The target is an archaeal DUF4258 domain-containing protein.

Target sequence: MWIEILLKKINRKNITITFSPHVFDRKEYWNLDLDKIEETIKLGKIFEKKCERPNKICFQRYFGKENITYIVITRFHKEFIEVKTTWPKKGR

Starting binder sequence: SERDEKVRRYLIRMIRLVKRGVSNAELKAVIEEVFEDFPEDMDIAAALIAFFINLSRGGPVDAVFEQLFEILREEGVDLDEEEFRRRYEEQ

Predicted complex (target, then binder):
Amino acid sequence: MWIEILLKKINRKNITITFSPHVFDRKEYWNLDLDKIEETIKLGKIFEKKCERPNKICFQRYFGKENITYIVITRFHKEFIEVKTTWPKKGR
Amino acid sequence: SERDEKVRRYLIRMIRLVKRGVSNAELKAVIEEVFEDFPEDMDIAAALIAFFINLSRGGPVDAVFEQLFEILREEGVDLDEEEFRRRYEEQ
């Protein structure tokens, strides 16, 4: 599977994460928790339905204390993972 | 221009803060100032905020500067990228 091959070449737990300016183009989104976004990339599940070849990967992670799930759409580059967009949703 | 000079002042300040080390509180305060100072230039504000965050979190320096200055050029901001790269490298 192309996702498994990509994740073997690029270690999501040990790579620099950058943010696209589009993450911050709305004032209500600047309250996003950047640490949760990074944690979602490093420890989250792959949401395969929102992944696109060759390098667009969607991660999701539930945070029980806040009862929210972060959805993070990324693009993998050789030396960094770029956050393209992200949003929280209530619940799992 | 007045807009160009405002962007220049934020870049100098952001580079200084990143080199010194920036707390989460300082990061949030500067981000709020940028949004307030560029109410009609949201693409510039977003670019400055991404620049500040990405540098603060150890992003790849070349990519972070390229991303910012591509947008600044698209928005007609006339600033010398090499000046700010030198500032970052020297401090």

All complex structures and effects on binding described here are computed rather than measured.

## Design 1

K28->G/G58->N/A63->Q is computed to be about neutral, and the starting design remains the parent sequence. Binder positions 28 and 58 only graze the target to begin with, and glutamine at 63 rests against target F80 as alanine does.

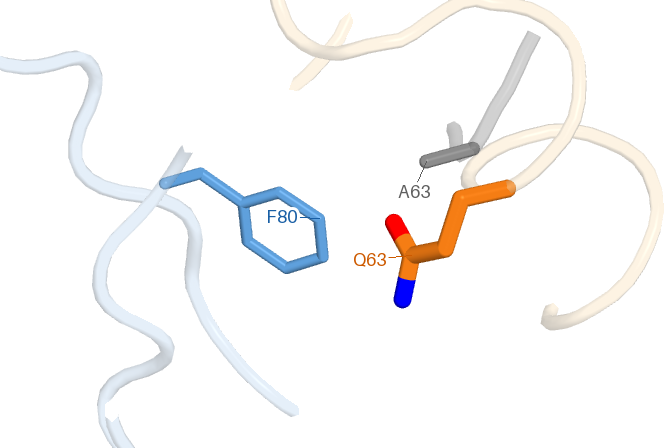
A63->Q beside target F80, with the old side chain in gray, the new one in orange and target residues in blue. The close-ups each come from a single predicted structure, whose polar contacts are dashed; the description keeps to bonds found in a majority of the models.

## Design 2

F35->L/G59->Q/A63->G comes out far behind in the prediction. Binder L35 keeps target W30 but loses K27, and binder positions 60 and 63 both lose target F80. The reduced packing probably outweighs a new hydrogen bond from binder Q59 to the target I17 backbone.

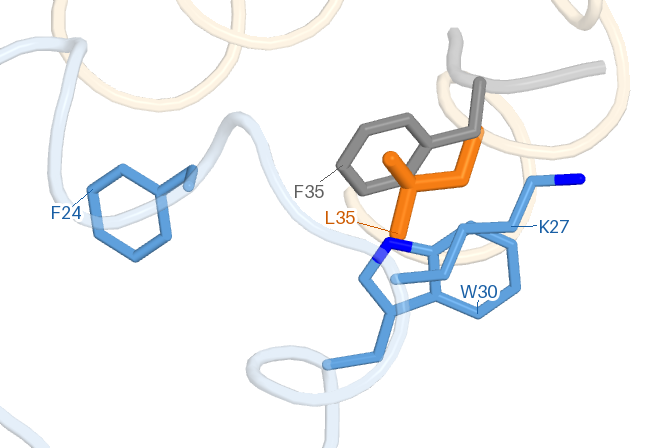
F35->L with target F24, K27 and W30.

## Design 3

D43->K/I53->V/R86->E gives a predicted gain and becomes the parent sequence. Only binder position 53 touches the target, and valine meets the same hydrophobic residues as isoleucine: F19, F24 and L34. The contacts do not explain the gain.

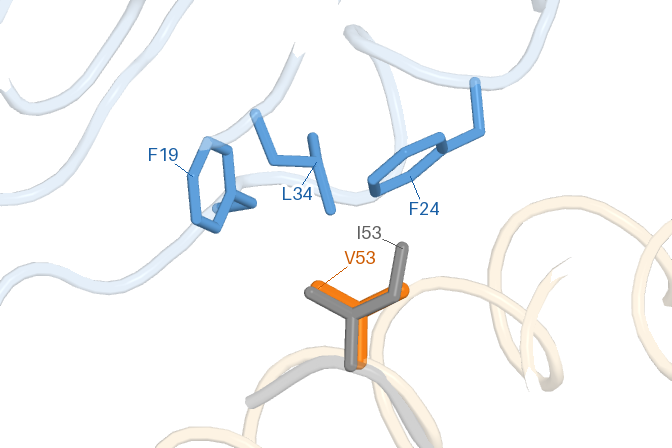
I53->V with target F19, F24 and L34.

## Design 4

K28->D/F35->Y/D41->H is computed to be favorable, and all three changes are carried forward. Binder F35 lies against target W30, whereas tyrosine lies against K27 and hydrogen-bonds to the F24 backbone. With positions 28 and 41 making no lasting contact, the added hydroxyl is a plausible contributor, though it is not tested alone.

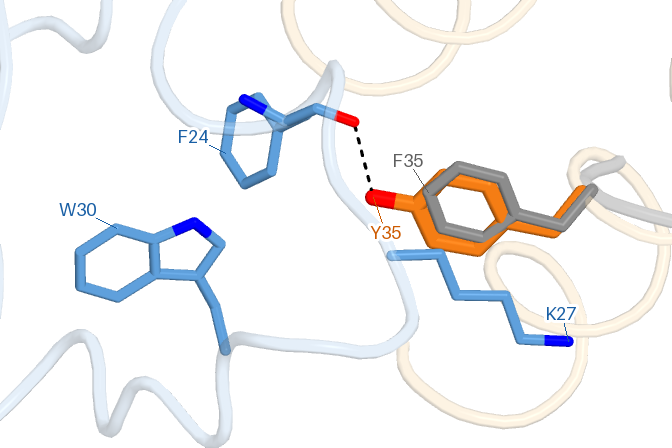
F35->Y with target F24, K27 and W30.

## Design 5

E36->R leaves the prediction essentially level, and the parent sequence stays. The binder's glutamate only brushes target K27 and the arginine has no stable partner, so charge here appears to matter little.

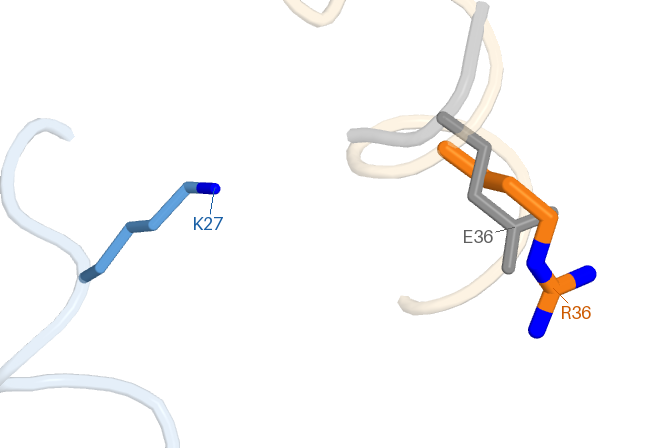
E36->R near target K27.

## Design 6

R57->K/G58->L/G59->D produces a large predicted loss. In the parent sequence, binder R57 forms salt bridges with target D35 and E38, while the variant cannot be placed reliably on the target. Lysine may bridge two carboxylates less well, or replacing both glycines may strain the adjoining loop.

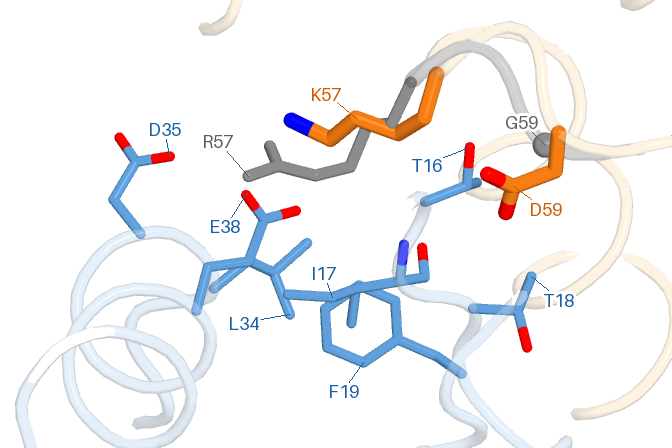
R57->K and G59->D, with the variant laid onto the parent pose, beside target T16, I17, T18, F19, L34, D35 and E38.

## Design 7

V53->Y comes out behind in the prediction. The tyrosine, in binder helix 3, retains target F19 and L34 but loses F24, and binder R57 loses its salt bridge to target D35. This lone change suggests that a bulky ring fits the hydrophobic patch poorly and disturbs its neighbor.

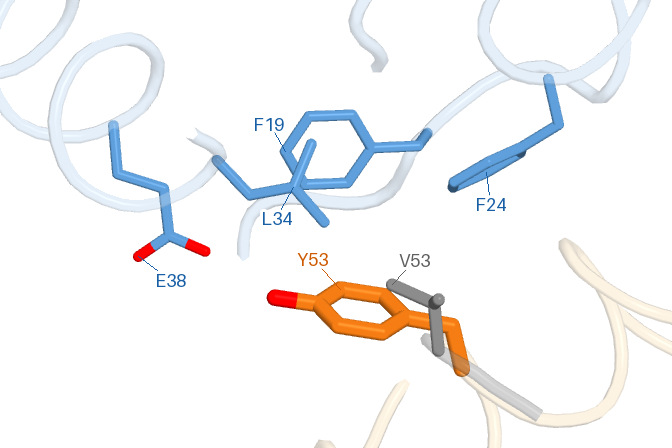
V53->Y with target F19, F24, L34 and E38.

## Design 8

E5->R/Y35->F/E36->R is computed to be unfavorable. Phenylalanine at binder position 35 still meets target K27 but cannot hydrogen-bond to the F24 backbone. Since E36->R is neutral alone and position 5 makes no lasting contact, the missing hydroxyl is the likeliest cause.

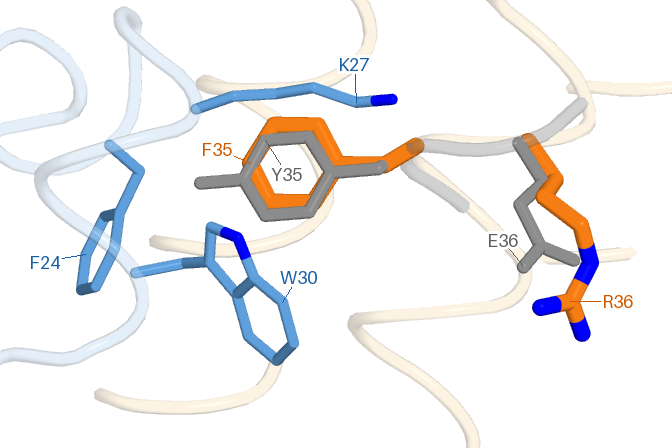
Y35->F and E36->R with target F24, K27 and W30.

## Design 9

M42->P/I49->V/I71->V/E74->D comes out ahead in the prediction and is the new parent sequence. Binder V49 keeps target F24, V71 touches P21 more lightly, and positions 42 and 74 make little or no contact.

In binder helix 2, D28 gains target W30, and I31 gains Y29 and W30. In helix 3, V53 loses target F19 and L34, and A46 loses P21. The smaller side chains may let helix 2 settle closer, but no single change can be credited.

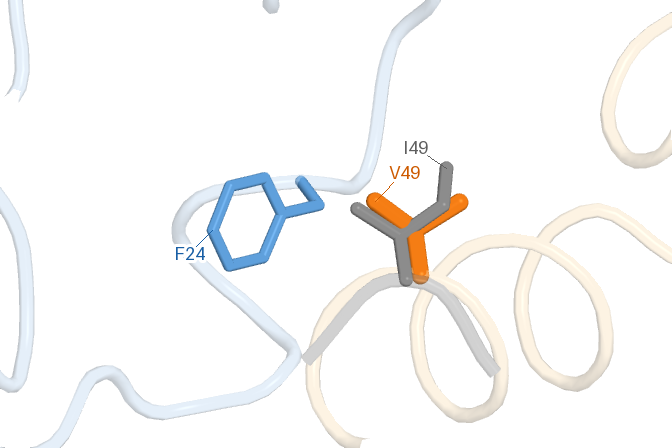
I49->V with target F24.

## Design 10

D28->E/E36->D/N54->K/R57->S yields a predicted loss, with the binder in a different pose. Binder N54 gives up hydrogen bonds to target T18 and the F19 backbone, and serine at 57 gives up the salt bridges to D35 and E38.

Binder K54 pairs with target E38 instead, while E28 moves from W30 to P21 and H22, near the like-charged D25. The new contacts seem not to compensate for the lost polar anchors.

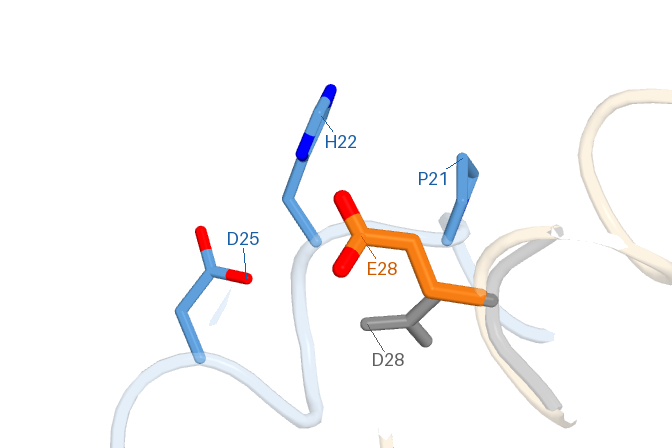
D28->E, with the old binder laid onto the new pose, beside target P21, H22 and D25.

## Design 11

P60->Y is computed to be favorable and is carried forward. Proline in this binder loop rests on target T18 and F80. Tyrosine lies against E79 and F80 and makes a backbone hydrogen bond to T18, while binder N54 loses its own bond to T18. The broad ring and the backbone NH, which proline lacks, probably suit this part of the target.

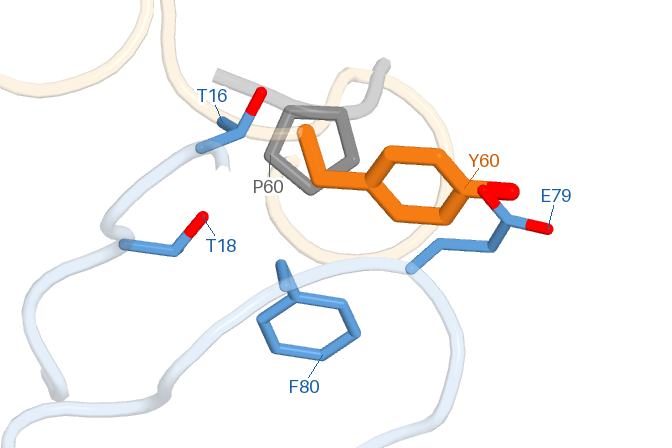
P60->Y with target T16, T18, E79 and F80.

## Design 12

With D28->K/A46->G/V49->I/V53->I, the binder comes out behind in the prediction. Binder K28 lacks the aspartate's hydrogen bond to target Y29, and G46 only skims F24 and D25, which alanine contacts firmly.

Both binder valines touch target Y29 in the parent sequence, but neither isoleucine does, although I53 regains F19 and L34. Binder I31 and Y35 also lose packing against Y29, suggesting that its release contributes to the loss.

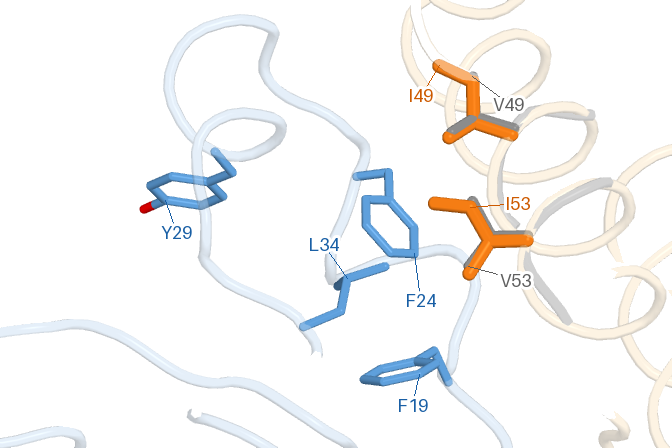
V53->I and V49->I with target F19, F24, Y29 and L34.

## Design 13

A46->V/A63->N/Q67->L is computed to be strongly unfavorable. Leucine at 67, in binder helix 4, keeps target P21 but cannot make glutamine's hydrogen bond to the F19 backbone. Binder V46 trades target D25 for P21, A47 loses P21, and N63 stays on F80. The lost bond and added bulk at 46 may both contribute.

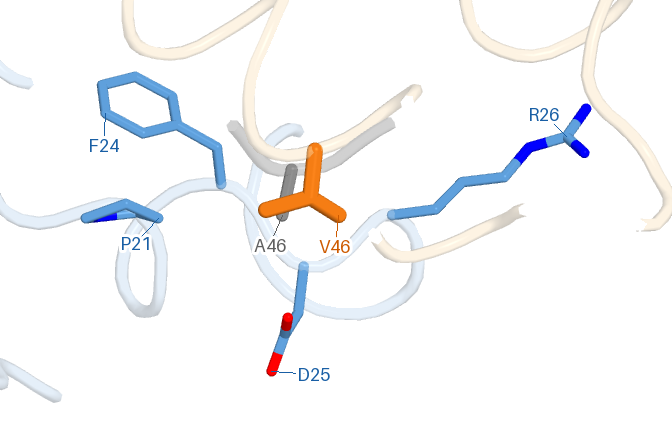
A46->V with target P21, F24, D25 and R26.

## Design 14

For I31->L/V53->Q/Y60->L, the predicted loss is large. The pose shifts and all three binder positions disengage: 31 from target Y29, 53 from F24 and Y29, and 60 from T18, E79 and F80. A polar amide probably suits the hydrophobic site at 53 poorly, though the other changes may matter as much.

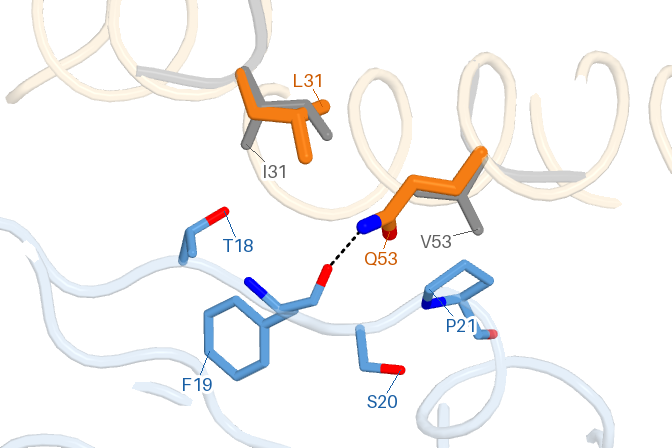
V53->Q and I31->L, with the old binder laid onto the new pose, beside target T18, F19, S20 and P21.

## Design 15

Y35->I/A46->D/V49->T/V53->F comes out far behind in the prediction. Binder I35 cannot make tyrosine's hydrogen bonds to the backbone of target F24 and Y29, and D46 puts a negative charge beside target D25. Binder T49 loses target Y29, and Q67 loses its bond to F19. Binder F53 reaches more hydrophobic residues than valine, evidently without offsetting these costs.

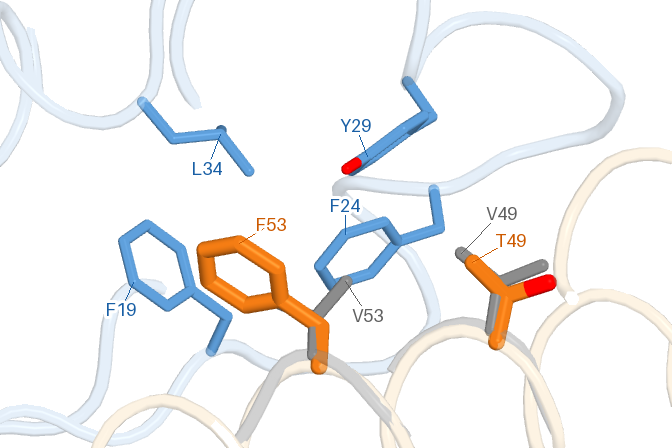
V53->F and V49->T with target F19, F24, Y29 and L34.

## Design 16

V53->T/Y60->P/E70->D is computed to be highly unfavorable. Threonine, close to valine in shape but polar, keeps target F24 and loses Y29. Proline at binder position 60 forfeits the backbone bond to target T18 and the contact with E79, undoing the favorable change of design 11. Binder position 70 has no stable partner either way.

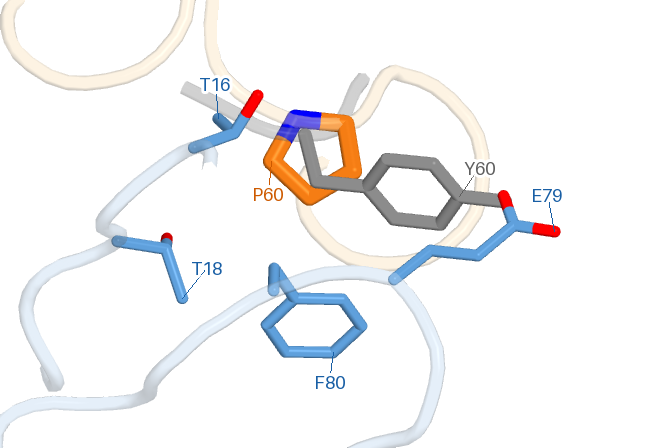
Y60->P with target T16, T18, E79 and F80.

## Design 17

A large predicted loss follows from V49->L/R57->F/V64->W/Q67->F, and the pose shifts. The binder's new phenylalanines still touch the target, but they remove the salt bridges to D35 and E38 and the hydrogen bond to the F19 backbone. Binder L49 loses target Y29. New contacts, from binder W64 to target P21 and binder N24 to target L34 and D35, apparently cannot replace these interactions.

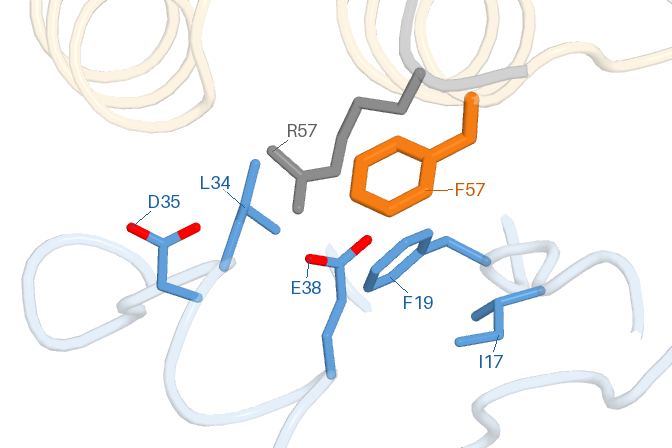
R57->F with target I17, F19, L34, D35 and E38.

## Final sequence and target preferences

Design 11 is the best overall, combining its tyrosine with the changes of designs 3, 4 and 9. It comes out far ahead of the starting design in the prediction, with a confidently modelled interface.

Final binder sequence: SERDEKVRRYLIRMIRLVKRGVSNAELDAVIEEVYEDFPEHPKIAAALVAFFVNLSRGGYVDAVFEQLFEVLRDEGVDLDEEEFRERYEEQ

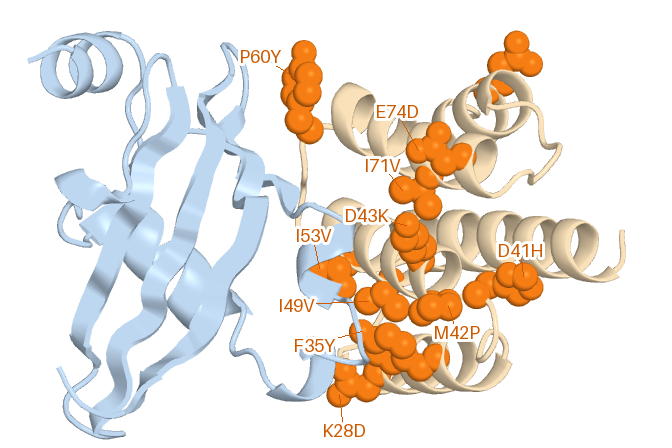
The whole final complex, with the target in pale blue, the binder in pale orange and side chains that differ from the start as orange spheres.

The predictions favor a compact, nonpolar face on binder helix 3, with alanines at 46, 47 and 50 and valines at 49 and 53 covering target P21, F24 and Y29. Tyrosines are favored on either side. Binder Y35 bonds to the backbone of target F24 and Y29, with D28, I31 and E32 adding contacts to Y29 and W30. Binder Y60 covers target E79 and F80 and bonds to T18 through its backbone.

Polar anchors complete the modelled interface: the amides of binder N54 and Q67 bond to the target F19 backbone, and binder R57 pairs with target D35 and E38. Every design replacing one of these has a predicted loss, though always alongside other changes.

The predictions disfavor aromatic or polar residues at binder position 53, loss of the hydroxyl at 35, proline at 60 and an acid at 46 facing target D25. Only the comparisons of tyrosine with valine at 53 and with proline at 60 rest on single changes; the others are inferred from combinations.